The site on acylphosphatase posed a problem of mixed chemistry: a binder had to cover a stretch of β-strands where aliphatic and aromatic side chains lay among serines and charges of both signs. All structures and binding effects described here, however plausible, were computed predictions and were not measured.

Target sequence: MSESPHDHAGDPVRLSAWVHGHVQGVGFRWWTRSRALESGLTGYARNAPDGRVHVIAEGPRERCERLLELLRSGTTPGRVSLVVESWEPARGDLTGFEER

Starting minibinder sequence: SDEQLEAGRKILRVFRRLFRRFRRRNPDPAAQRALLQVFARQFNAYVKANVSPEDREEAEEALHEFLDEALELID

Co-folded model of the target and the binder:
């Protein structure tokens, strides 16, 4: 099958990453926002009541994959125990990157 | 549907038992986290294939609740 016109990273994606660990109250959301903005991603990092952080990032797949690698890299504030990711088409309803 | 969500919960219950047995035989925390990562990816793939879009958030929350419990056992 020949390549289609859109099999490159033309269409944005949505990364949904749930981050487990010691990640609240340690600057993790600020760090994540900083890395996402450097990559031109929109989205947010949100503290969940159970101590996890939910990271939503939209943009080119390669940049979202880079953010995911950074979340797992051991370079974050706090301590990341596990990141569970899923991928969706971008919704396009986000501006900037927020801490929530 | 409720049936789809219940099937997902049964998968989590079965895996919980398997994971506890795996931990007893495999004390290395890195191996335990690796198994959780693989299971979580497969569970998300199952949900995408088998659970209506409007119910997927609930199924994903059930996975994350299990993962929190499991990580506490490791740490």
């Amino acid at each position: 099958m020949s390549e289609s016109p859109h099999d490159h990273a033309g269409d944005p994606v949505r990364l949904s990453a749930w981050v487990h660990g010691h990640v609240q109250g340690v600057g993790f959301r600020w760090w994540t926002r900083s890395r996402a903005l450097e990559s031109g991603l929109t989205g947010y990092a949100r503290n969940a009541p159970d101590g996890r952080v939910h990271v939503i990032a939209e943009g080119p797949r390669e940049r979202c994959e880079r953010l995911l690698e950074l979340l797992r890299s051991g370079t974050t504030p706090g301590r990341v125990s596990l990141v569970v990711e899923s991928w969706e088409p971008a919704r396009g309803d986000l501006t900037g990157f927020e801490e929530r | 549907s409720d049936e789809q969500l219940e099937a997902g919960r049964k998968i989590l219950r079965v895996f919980r038992r398997l994971f506890r047995r795996f931990r007893r035989r495999n004390p290395d925390p890195a191996a335990q986290r690796a198994l959780l990562q693989v299971f979580a990816r497969q569970f998300n793939a199952y949900v995408k294939a088998n659970v209506s879009p409007e119910d997927r958030e609930e199924a994903e929350e059930a996975l994350h609740e299990f993962l929190d419990e499991a990580l506490e056992l490791i740490d």

The 75-residue binder met the target with helices 2 and 3. Each mutant was made from, and compared with, the best design up to that point, called the reference.

The first mutant was N44→K/L67→S. Binder N44, on helix 2, had only grazed target V84 and E85, whereas L67, on helix 3, had rested against target H20 and L82. The mutant ranked worse and was set aside. It could not be placed on the target with confidence. Serine probably left a nonpolar patch uncovered, although the lysine may also have contributed.

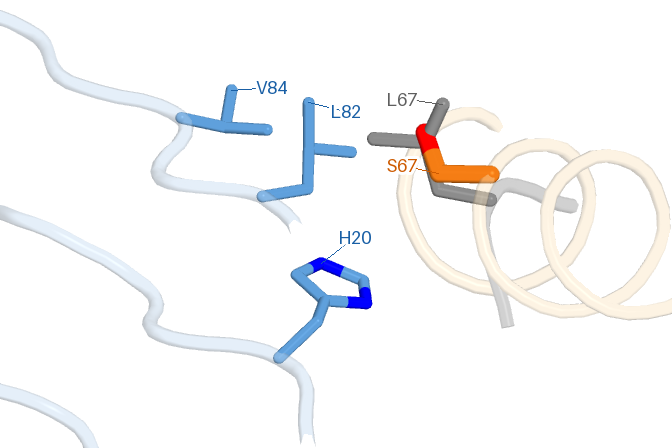
L67→S near target H20, L82 and V84, with the old side chain in gray, the new one in orange and target residues in blue. Throughout, dashed lines are the polar contacts of just the one model drawn; the text counts only contacts that most of the models share.

G8→A added a methyl group on helix 1, where the glycine had made no lasting contact with the target. The ranking was essentially unchanged, and the starting design remained the reference. Alanine did not engage the target either. A hydrogen bond from binder H64 to target H20 disappeared without evident cost.

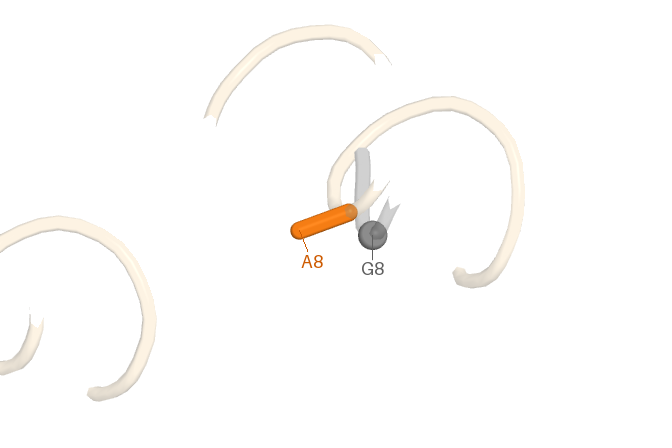
G8→A, with no target residue near enough to be drawn.

Q4→E/N44→V changed a helix 1 glutamine with no steady target partner and the asparagine at the fringe of target V84 and E85. This mutant ranked far better and became the reference. E4 stayed out of the interface, V44 brushed target V84 and S86, and binder K48 gained a hydrogen bond to the backbone of target W87. A small nonpolar side chain may have suited the neighboring target valine and let K48, one turn along, settle against the strand. Neither mutation was tested alone, however, so the credit could not be assigned.

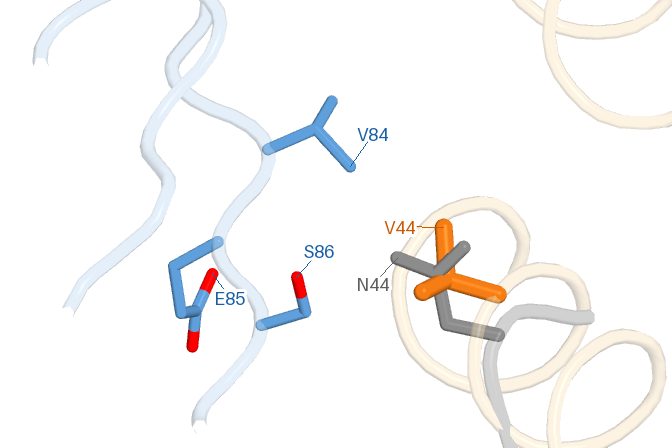
N44→V beside target V84, E85 and S86.

L67→F put an aromatic ring in place of the leucine that lay against target H20 and L82. It ranked far worse, and leucine was retained. No reliable binding geometry emerged. Since phenylalanine is also hydrophobic, nonpolar character was apparently not enough, and the larger, rigid ring probably did not fit the space that leucine filled.

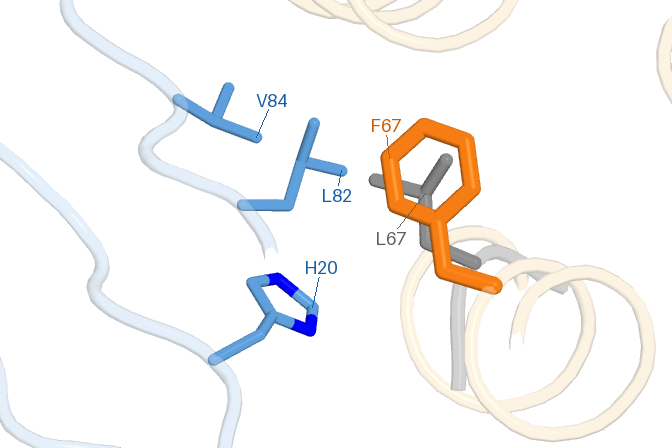
L67→F with target H20, L82 and V84.

One turn farther along helix 3, L71→M replaced a leucine in contact with target H20, S81 and L82. The mutant ranked far worse than the reference, and its placement on the target was uncertain. Methionine is close to leucine in size and is also nonpolar, but it is unbranched and more flexible. The result suggested that this patch depended on the particular shape of leucine.

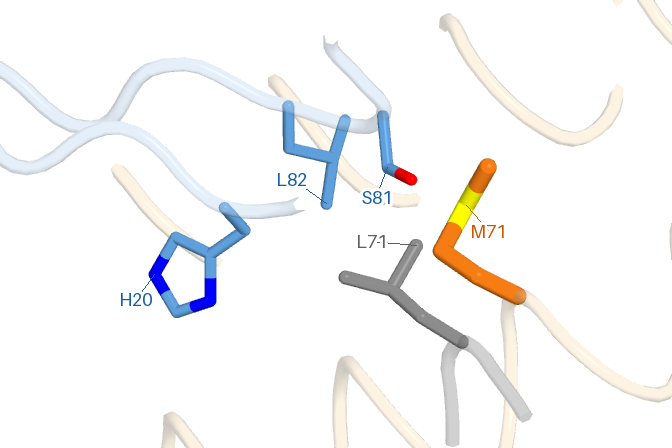
L71→M next to target H20, S81 and L82.

H64→Q/L71→F altered the same leucine together with binder H64, which had nestled among target W18, H20, R52 and V84 and hydrogen-bonded to H20 and R52. The pair ranked far worse and yielded no dependable model of the complex. Glutamine can form hydrogen bonds but lacks a flat ring for packing. Because a change at position 71 alone had already been costly, the share due to losing histidine remained unknown.

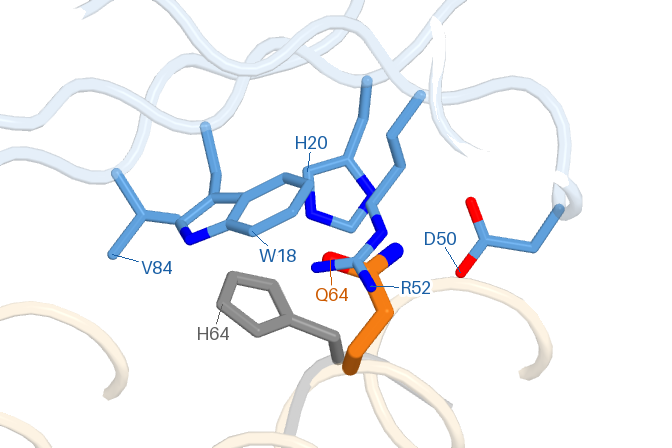
H64→Q, with the mutant overlaid on the earlier design's pose, among target W18, H20, D50, R52 and V84.

A40→I/D68→L introduced large aliphatic side chains on both contacting helices. Binder A40 had sat against target V84, and binder D68 had hydrogen-bonded to target H20. This combination ranked far worse and was dropped. With no trustworthy bound arrangement, the cause could only be inferred: isoleucine may have crowded a close approach to the strand, leucine would have forfeited the hydrogen bond, or both may have mattered.

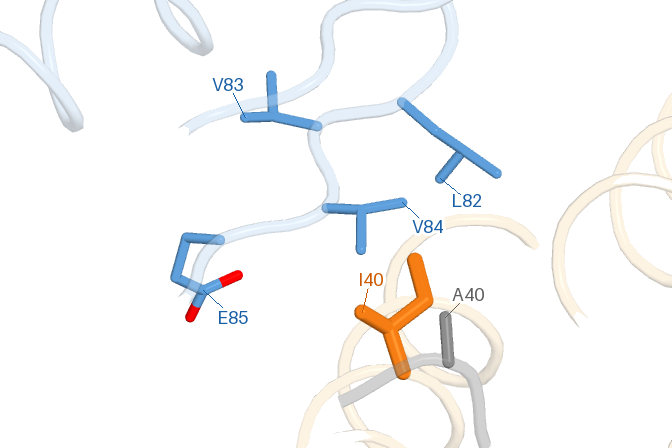
A40→I facing target L82, V83, V84 and E85.

D68→S exchanged that aspartate, the partner of target H20, for a small neutral residue. The mutant ranked better and was carried forward. Serine kept the hydrogen bond to target H20, while binder H64 lost its hydrogen bond to target R52. Removing a negative charge while preserving the polar contact was the likely benefit. The aspartate had lain close to the acidic target D50 in the starting design, although that proximity was not evident in the immediate parent.

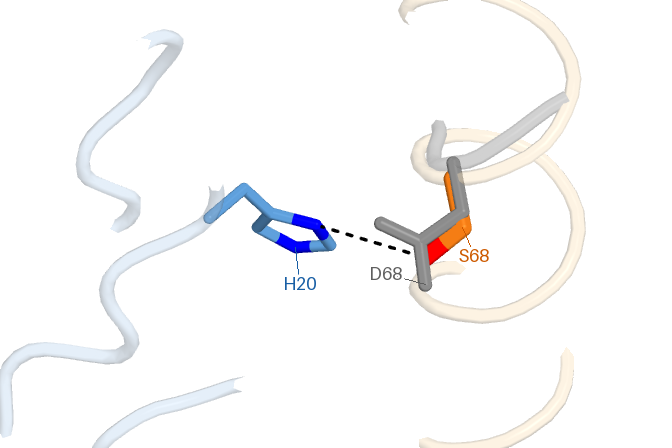
D68→S beside target H20.

In L71→E/D75→Q, the mutations fell on the leucine covering target H20, S81 and L82 and on the binder's terminal aspartate, which had hydrogen-bonded to target S81. The result ranked far worse. E71 formed a hydrogen bond to target S81 and still touched L82, but no longer packed against H20, and Q75 had no persistent partner. Target L82 also gained contact with binder L36 and lost it with binder Q37. A carboxylate beside a nonpolar side chain probably cost more than its hydrogen bond returned, although the effect of Q75 was not separated.

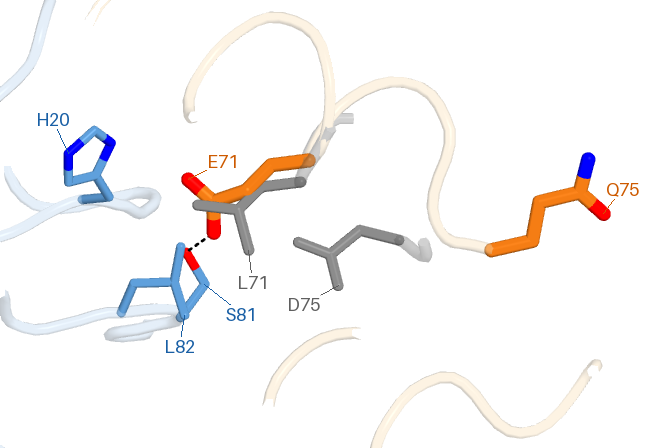
L71→E/D75→Q with target H20, S81 and L82.

Q42→L/S68→N combined a change at a helix 2 glutamine outside the interface with one at the serine bonded to target H20. It ranked better, and both mutations entered the reference. L42 made no regular target contact, whereas N68 hydrogen-bonded to both target H20 and D50. A neutral amide reaches farther than serine and, unlike aspartate, can donate a hydrogen bond to a carboxylate. That offered a plausible explanation, but leucine might also have helped by stabilizing helix 2.

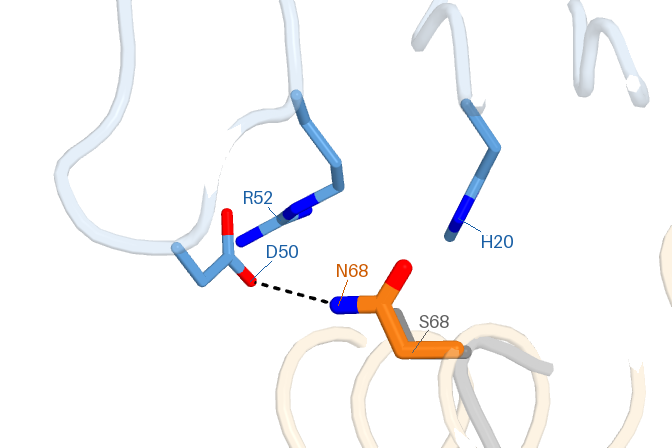
S68→N near target H20, D50 and R52.

L18→E placed a charge on helix 1, at a leucine that had not engaged the target. The mutant ranked about level with the reference and was not adopted. Glutamate likewise found no target partner, which probably explained why so large a chemical change mattered so little.

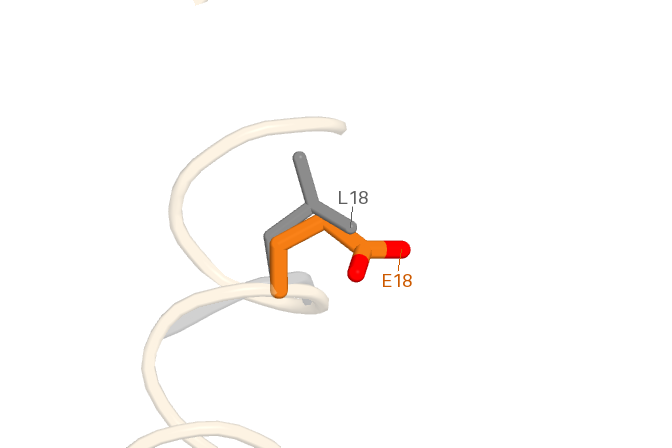
L18→E, with no target residue within drawing distance.

E61→A/L71→H removed the binder glutamate that formed a salt bridge with target R52, close to the like-charged target D50, and replaced the leucine over target H20, S81 and L82. It ranked far worse, with no well-defined position on the target. A polar ring was probably a poor substitute for leucine, in keeping with the other variants at position 71. The value of the salt bridge could not be judged from this pair.

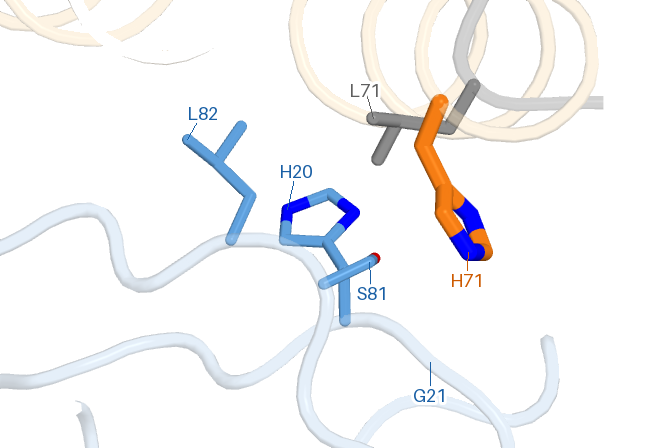
L71→H with target H20, G21, S81 and L82.

Q37→N/L67→Q shortened one side chain and made another polar. Binder Q37 had leaned on target L82 and hydrogen-bonded to target R72 and the V83 backbone, while binder L67 had covered target H20 and L82. This mutant ranked far worse, and its contacts could not be reliably modelled. Asparagine may have been too short to reach the strand backbone, and glutamine may have brought an unsatisfied amide into the packed center of the interface.

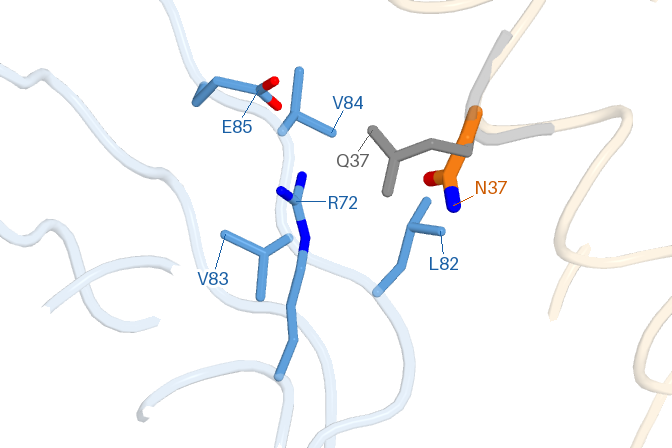
Q37→N, with the mutant superimposed on the earlier design's pose, near target R72, L82, V83, V84 and E85.

L67→K/L71→V changed both binder leucines that shared target H20 and L82, with L71 also reaching target S81. The double mutant ranked far worse. No convincing complex was predicted. Lysine would have carried a charge into a sheltered patch, and valine, though branched and nonpolar, has less reach than leucine. Either could have accounted for the decline.

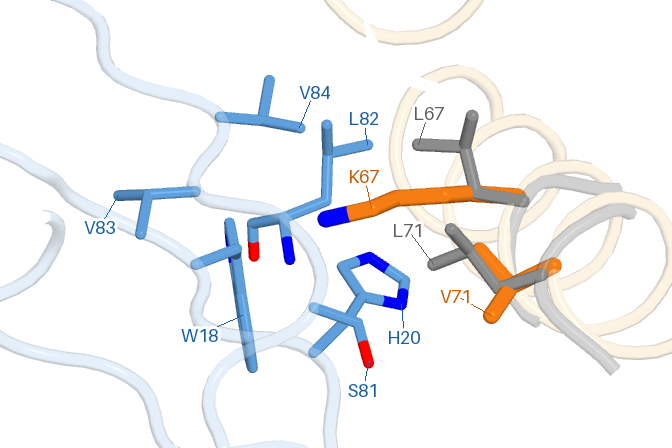
L67→K/L71→V, overlaid on the earlier design's pose, with target W18, H20, S81, L82, V83 and V84.

Q37→S/R41→S trimmed two long side chains on helix 2. Q37 had engaged target R72, L82 and the V83 backbone, and R41 had formed a salt bridge with target E85 while lying near the positive target R72. The mutant ranked worse, so the reference stood. S37 only skimmed target L82, and S41 had no stable contact. The serines were probably too short to sustain the polar links, and any relief of repulsion from target R72 did not compensate.

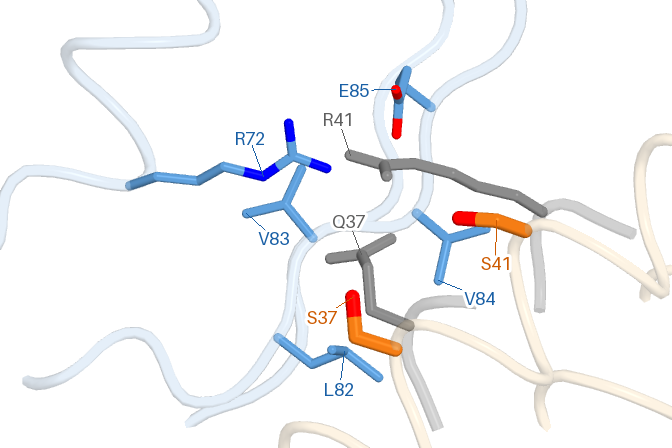
Q37→S/R41→S opposite target R72, L82, V83, V84 and E85.

D2→E/Y46→F lengthened an acidic side chain on helix 1 and removed a hydroxyl on helix 2, at positions without sustained target contact. It ranked much the same as the reference and was not kept. Neither new residue joined the interface, consistent with conservative changes away from the binding surface.

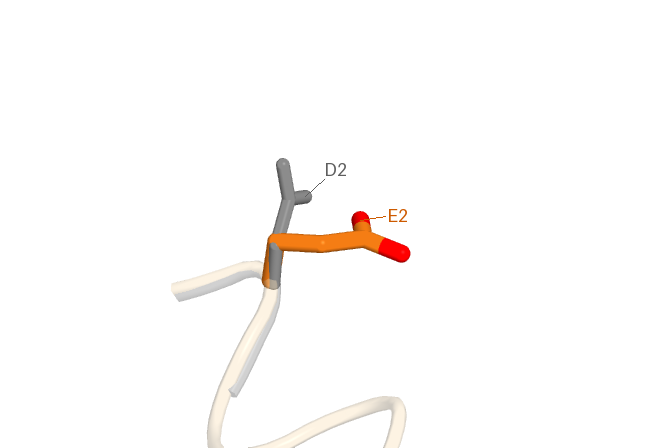
D2→E, with no target residue close enough to appear.

The best design overall carried Q4→E/Q42→L/N44→V/D68→N. It ranked far better than the starting design, and its interface was predicted with confidence.

Final sequence: SDEELEAGRKILRVFRRLFRRFRRRNPDPAAQRALLQVFARLFVAYVKANVSPEDREEAEEALHEFLNEALELID

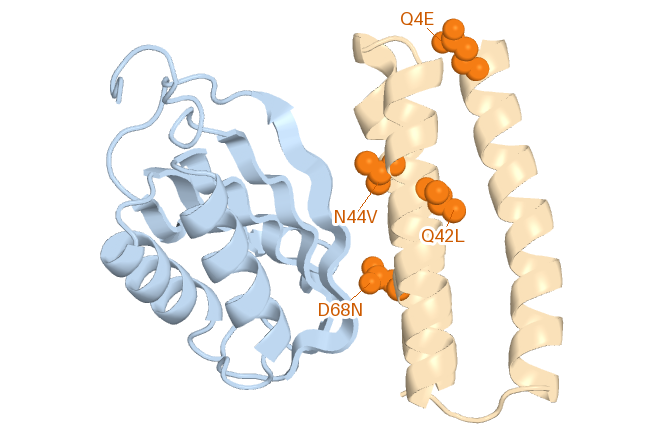
The whole final complex, with the target in pale blue, the binder in pale orange and side chains that differ from the start as orange spheres.

For this target, the predictions favored leucines at binder positions 67 and 71, packed against target H20 and L82. Every mutant that altered either ranked worse, usually far worse, including the single hydrophobic replacements L67→F and L71→M. At position 68 they favored a neutral polar side chain over aspartate, with serine bonding to target H20 and asparagine also reaching target D50.

The preferred interface also kept binder H64 among target W18, H20, R52 and V84, a small A40 against target V84, and a Q37 long enough to reach the target V83 backbone. Salt bridges joined binder R41 to target E85 and binder E61 to target R52, while binder V44 accompanied a hydrogen bond from K48 to the target W87 backbone. Support for these positions was less direct, since it came from contacts and paired mutations. The predictions argued against charge, polarity or altered shape at the two leucines and against shortening the polar side chains at positions 37 and 41 together, whereas mutants confined to positions outside the interface made little difference.